Researcher: The target is an ADP ribosyltransferase domain-containing protein from Flavobacteriales, possibly just one domain of it.

Target sequence: MRFHTTKEGYKNFNRALRGEIPMTDFYISQKKLMNQALKKLPTSNHNNSLLYRIEDLSENKISELYVQGSIIKTKGFTSATYSEDAVIEAMRNRPYTVLIRIEGKDGKLIEGLSTLPSEKEILFKSETIFKVEKVGFSPNPEDYMIPIKTIWLKEL

Starting nanobody, numbered sequentially along the chain: QVKLEESGGGLVQAGRSLRLSCAASEHISSLNFMGWFRQAPGKERESVAVIVVGDPFISYADSVKGRFTISRDNAKKTLYLQMNSLKPEDTAVYYCAASIDGNYRKRSWGQGTQVTVSS

Here is the predicted structure of the unmutated complex.
Amino acid sequence: MRFHTTKEGYKNFNRALRGEIPMTDFYISQKKLMNQALKKLPTSNHNNSLLYRIEDLSENKISELYVQGSIIKTKGFTSATYSEDAVIEAMRNRPYTVLIRIEGKDGKLIEGLSTLPSEKEILFKSETIFKVEKVGFSPNPEDYMIPIKTIWLKEL
Amino acid sequence: QVKLEESGGGLVQAGRSLRLSCAASEHISSLNFMGWFRQAPGKERESVAVIVVGDPFISYADSVKGRFTISRDNAKKTLYLQMNSLKPEDTAVYYCAASIDGNYRKRSWGQGTQVTVSS
């Protein structure tokens, strides 16, 4: 089963999972199928390193979602990459305000299933539990001298 | 808009020290990060030292690490650069920069202060 259809399709799927648009029978079935497909994949060795993810969030939204020491449960599927080059490519092509570093546990490498395998993508199932280990700053992969707001997550 | 004004530059012999100051129009505690940058003639502007307000993040260019120290005084709204063991290759116009809106690429710049290190 391919996890990718289109960027719009994936965005709408995650929006439905977050309750932003109706959770139709189509999306319920897709959630089940995607979780079943991920379950069949081996756990990635890349979970042992800090993965990269970028988001474009306001400071207020960051403070609302990511409180140091808290436990969060995602509603959608969480995508990250083990490759610094991949996150730099993403940074060059879209806006971002925050870097998320993930110490995974059950993240699955979907490179062979993705229409964008160069992203070196690790995908976490819906409803994954993360602890917010730290909220702070780290060197920006795009320019190590410059800080980027950074959230460190650990999968529980 | 943050206004920044550098001072403390000058002509100095190699091996000696200078301290640069950057006065900010905004209270420093309201800024995301501040930094010192420099530009030698015919070269691109480069980062020298960067500090995040309210966070232990500090970065230094490899060429100045161990010789330069960035610091701040929130009460005086002032950023400092202590430059020890100066070398001729440190000769440049030094600029202060700050960001107030969380966009790490959008910065306000001072007018610069010349530092010239003679052998």

Modeller: Every structure and binding effect here is a computed prediction, and none is a measurement.

Researcher: Would F57Y/S59F/R107K make the binder better?

Modeller: Probably not; predicted binding looks unchanged. In the binder's CDR2, Y57 keeps most of the old ring's contacts but leaves target P139, which F59 picks up. F59 gives up serine's hydrogen bond to the target's M145 backbone, while K107 in CDR3 gains a salt bridge to target D143. The pose shifts, and gains may offset losses. The starting design remains the current lead.

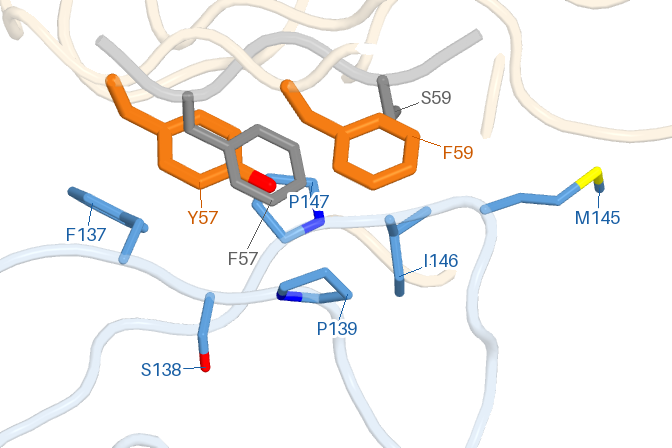
F57Y and S59F near target F137, P139, M145 and P147, with old side chains gray, new ones orange and target residues blue. Each close-up shows one of several predicted models, with close polar atoms joined by dashes; the text goes by what most predictions agree on, which may be fewer bonds.

Researcher: Tell me plainly whether F33L is predicted to help or harm binding.

Modeller: Harm. The binder's F33, in CDR1, rests against target I146 and P147, but leucine reaches only P147. Binder F37 also loses I146, and binder S59 loses M145, hydrogen bond included. The larger ring probably helps seat this whole hydrophobic stretch, so F33 stays.

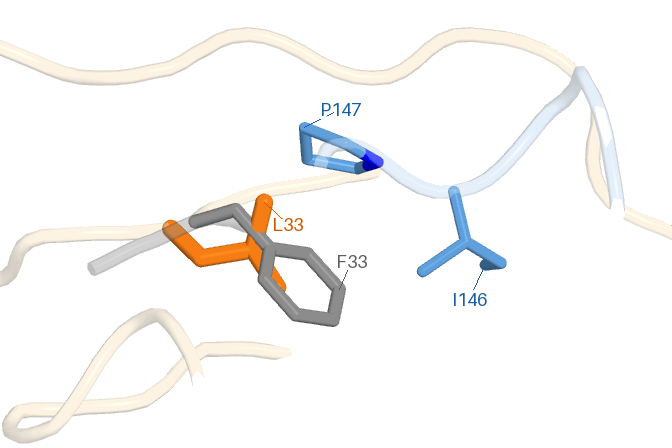
F33L beside target I146 and P147.

Researcher: Hypothetically, would F57Y/Y104R make this binder worse or better?

Modeller: Much worse, in the prediction. The binder's Y104, in CDR3, hydrogen-bonds to target Y96 and lies against Y96 and I146. The mutant has no dependable placement, so I can't describe new contacts. Y57 was tolerated in another combination, which casts suspicion on arginine replacing the ring, without isolating it.

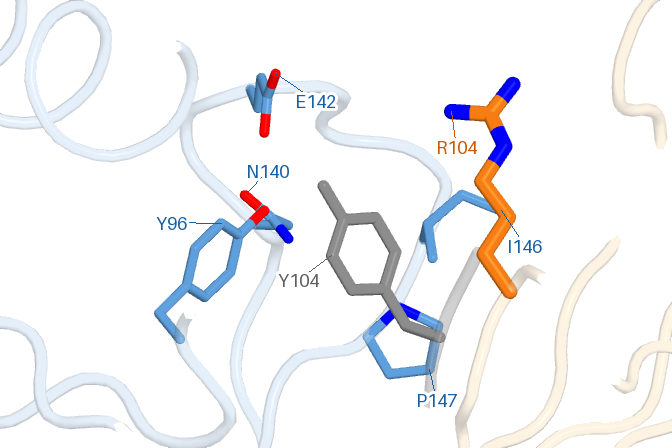
Y104R laid onto the earlier design's pose, near target Y96, E142 and I146.

Researcher: Would F33M/Y104E/R107Y make the binder better?

Modeller: Probably not; it looks far worse, and the model can't settle on a complex. Both aromatic rings that meet target I146 are gone, and glutamate could bring a negative charge near target E142. The binder's R107, which only grazes I146, changes too, so the blame can't be assigned.

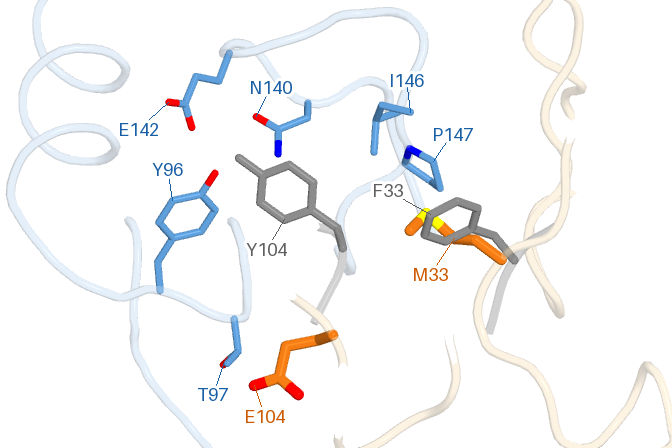
Y104E and F33M laid onto the earlier design's pose, near target Y96, E142, I146 and P147.

Researcher: Plainly, should F57V/Y104V help or harm binding?

Modeller: It's predicted to harm it badly, again leaving the binding mode uncertain. The binder's F57 spans target F137, S138, P139 and P147. Valine is hydrophobic but shorter than either ring, and cannot make Y104's hydrogen bond. Losing Y104 is common to these three large setbacks, though it never changes alone. The current lead is still the start.

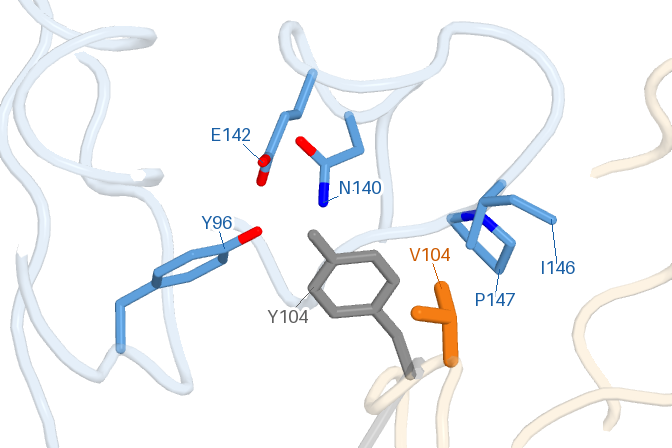
Y104V laid onto the earlier design's pose, near target Y96, E142 and I146.

Researcher: Hypothetically, would F57W alone make binding worse or better?

Modeller: Better, by the prediction, and it becomes the current lead. Tryptophan keeps target F137 and P147 while making less contact with S138 and P139, and the binder's L31 gains target K149. The broad indole may suit those two nonpolar rings, although the contacts alone don't make the gain obvious.

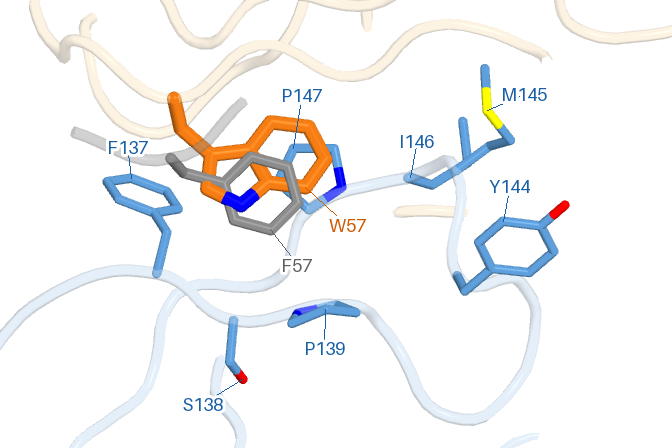
F57W beside target F137, S138, P139 and P147.

Researcher: Would R107G improve on that?

Modeller: Probably not; predicted binding is far worse. The binder's R107 only brushes target I146, and glycine makes no lasting contact. Yet binder L31 loses target E59 and K149, and binder F33 loses I146. I infer an indirect effect: glycine may loosen CDR3 and alter how the neighbouring loop sits.

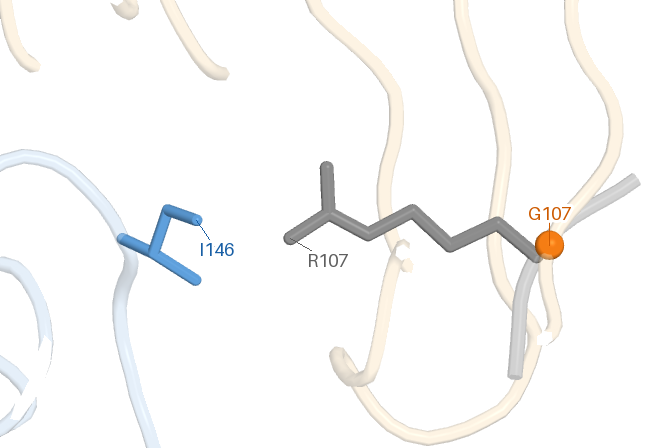
R107G near target I146.

Researcher: Tell me whether W57M is expected to help or harm binding.

Modeller: Harm. Methionine retains target F137 and P147 and also touches S138 and P139, so reaching more residues is no guarantee of improvement. A flexible chain may fit less snugly than the rigid indole, but the contacts don't establish that.

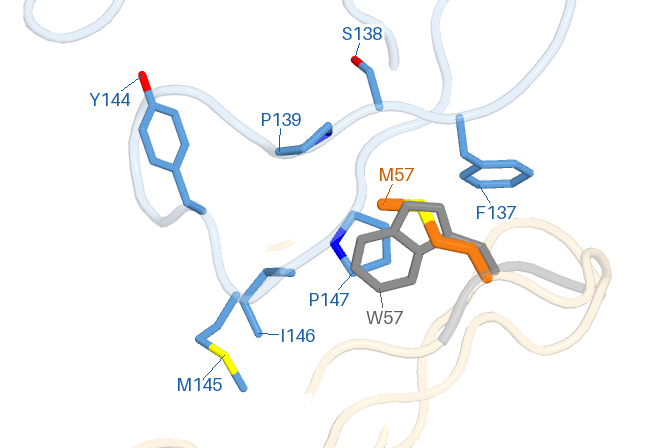
W57M beside target F137, S138, P139 and P147.

Researcher: Hypothetically, would W57H be worse or better?

Modeller: Worse, as modelled. Histidine keeps target P147 but loses F137, and the binder's F33 comes away from P147. A smaller, more polar ring probably suits this nonpolar patch poorly. The current lead keeps W57.

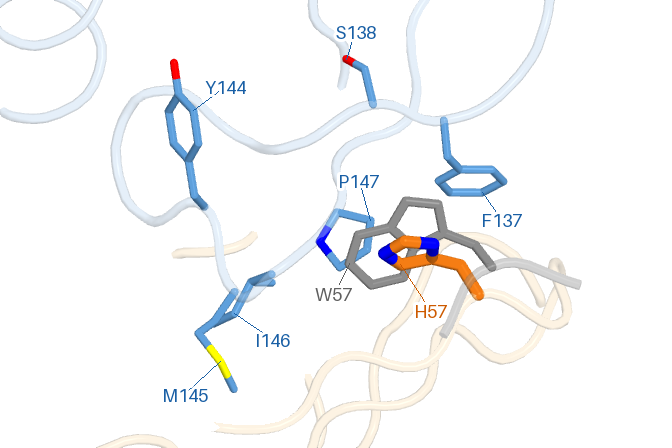
W57H beside target F137 and P147.

Researcher: Would F33L make the binder better now that W57 is present?

Modeller: Probably not; it looks worse here too. Leucine again holds target P147 without reaching I146. This time binder L31 loses target K149, and binder Y104 loses target Y96 and D143. Similar results in two backgrounds suggest that phenylalanine supports contacts beyond its own.

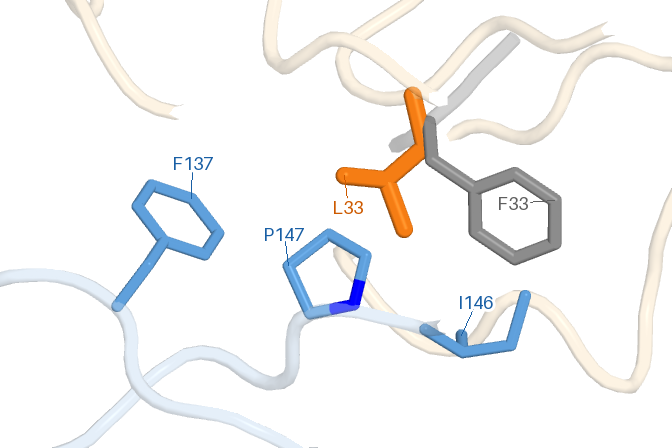
F33L beside target F137, I146 and P147.

Researcher: Plainly, does S30N/N103L/R105Y help or harm predicted binding?

Modeller: It harms it severely, with no trustworthy pose. In the current lead, binder S30 hydrogen-bonds to target E59, and binder N103 skims target P95, Y96 and T97. The binder's R105, in CDR3, forms a salt bridge with target E142 and a hydrogen bond to the M91 backbone. Tyrosine can't supply that charge, but any of the three substitutions could contribute.

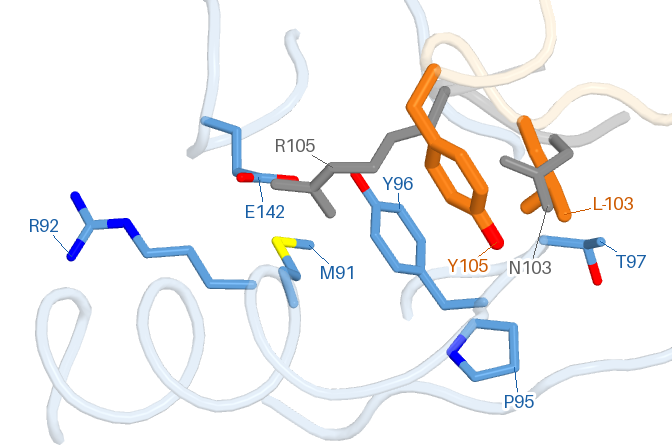
R105Y and N103L laid onto the earlier design's pose, near target M91, P95, Y96 and E142.

Researcher: Hypothetically, would R105D by itself make binding worse or better?

Modeller: Far worse, the prediction says; this one substitution leaves the complex unresolved. Aspartate can neither pair with target E142 nor donate a side-chain hydrogen bond to the M91 backbone, and it may repel E142. That suggests the site favors a long, positively charged donor.

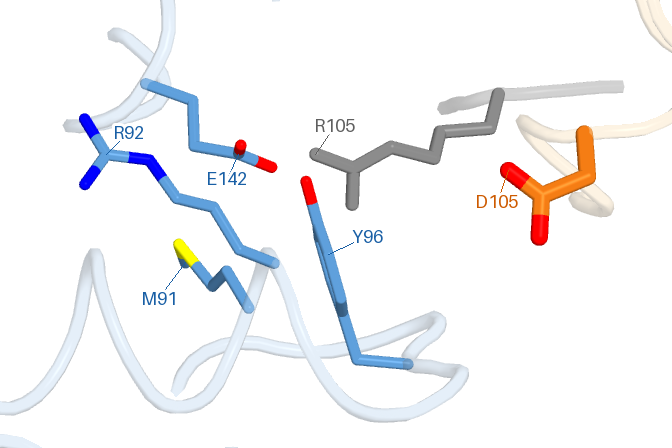
R105D laid onto the earlier design's pose, near target M91, R92 and E142.

Researcher: Would G102D/R105Y make the binder better?

Modeller: Probably not; it looks much worse and can't be placed reliably. The binder's G102 lies at the fringe of target Y96 and T97, where aspartate might crowd the surface or strain CDR3. Losing R105's salt bridge could also explain it. The F57W design remains the current lead.

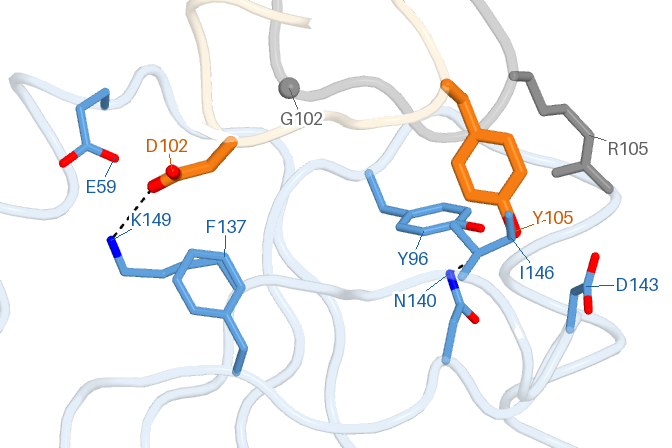
R105Y and G102D, shown with target residues including Y96, N140, D143 and I146.

Researcher: Tell me plainly whether L31Y/V52I is predicted to help or harm.

Modeller: Help, and both substitutions enter the current lead. In CDR1, Y31 meets the same target residues as leucine: E59, I62 and K149. In CDR2, I52 keeps valine's contacts with target F137 and P147. Larger side chains may fill these spots better, but neither can take the credit alone. The gain comes even though binder Y104 loses its packing with target Y96, and binder R105 its hydrogen bond to target M91.

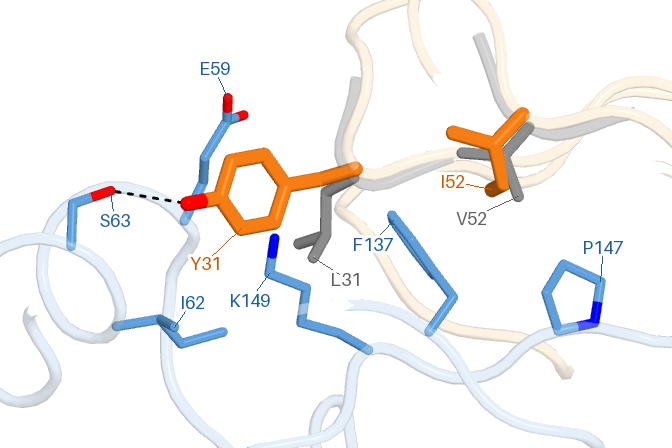
L31Y and V52I near target E59, I62, F137, P147 and K149.

Researcher: Hypothetically, would S30R/Y31D/W57V make this binder worse or better?

Modeller: Better, as computed, so it becomes the current lead. D31 leaves target I62, touches F137 and forms a salt bridge with K149, despite sitting near the like charge of E59. Binder residue 30 goes from grazing target F137 to grazing E59, where arginine might ease the repulsion. V57 loses target P139 but keeps F137 and P147.

Elsewhere, binder V50 gains target I146 and binder Y104 regains Y96, while binder F33 loses P147. The salt bridge is a plausible contributor, though it isn't isolated. Position 57 evidently doesn't need a ring in this setting.

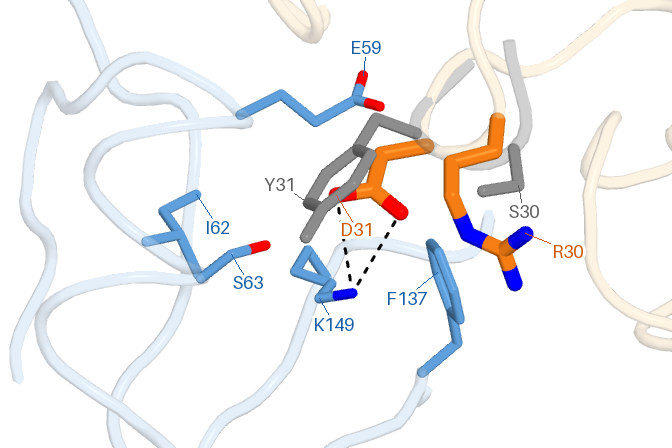
Y31D and S30R near target E59, F137 and K149.

Researcher: Would D31L/V57F make the binder better?

Modeller: Probably not; it looks far worse, without a credible pose, even though both residues come from the starting design. Leucine can't form the salt bridge to target K149, and phenylalanine might crowd the binder's I52 at target F137 and P147. Those are guesses, but the result suggests that these positions depend on their neighbours. The current lead stands.

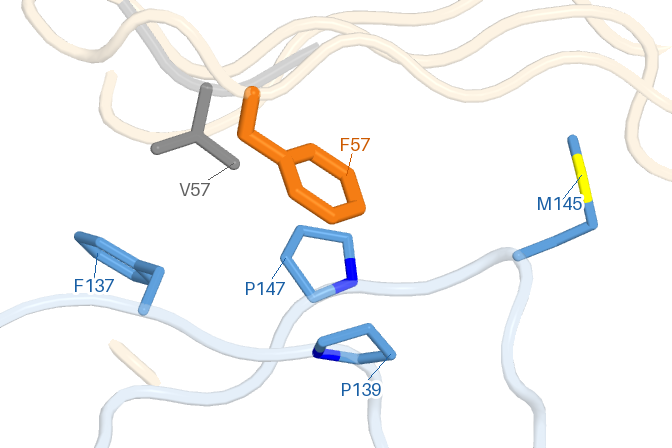
V57F near target F137, P139, M145 and P147.

Researcher: Which design comes out best overall?

Modeller: The one carrying S30R/L31D/V52I/F57V relative to the start. It is predicted to bind far better, with a confidently modelled interface.

Final sequence: QVKLEESGGGLVQAGRSLRLSCAASEHISRDNFMGWFRQAPGKERESVAVIIVGDPVISYADSVKGRFTISRDNAKKTLYLQMNSLKPEDTAVYYCAASIDGNYRKRSWGQGTQVTVSS

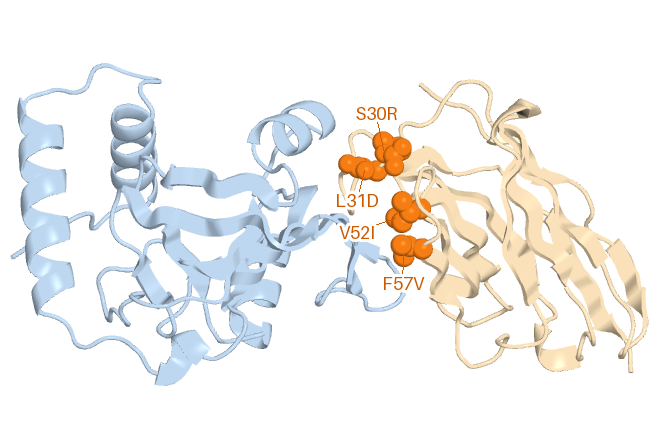
The whole final complex, with the target pale blue, the binder pale orange and side chains that differ from the start as orange spheres.

Researcher: What does this target want from a binder?

Modeller: The predictions favor nonpolar cover over target F137, M145, I146 and P147. Binder F33, F37 and V50 meet I146, while I52 and V57 meet F137 and P147. Position 57 accepts tryptophan or valine, depending on its surroundings.

Around that patch they favor matched polar partners: binder R105 with target E142 and the M91 backbone, D31 with target K149, S29 with target E59, and S59 with the target's M145 backbone. They also favor keeping the binder's aromatic Y104 against target Y96 and I146, though that evidence comes only from combined substitutions.

In the binder, they argue against leucine at 33, methionine or histidine in place of tryptophan at 57, aspartate at 105, glycine at 107, and restoring L31 and F57 together in the final design.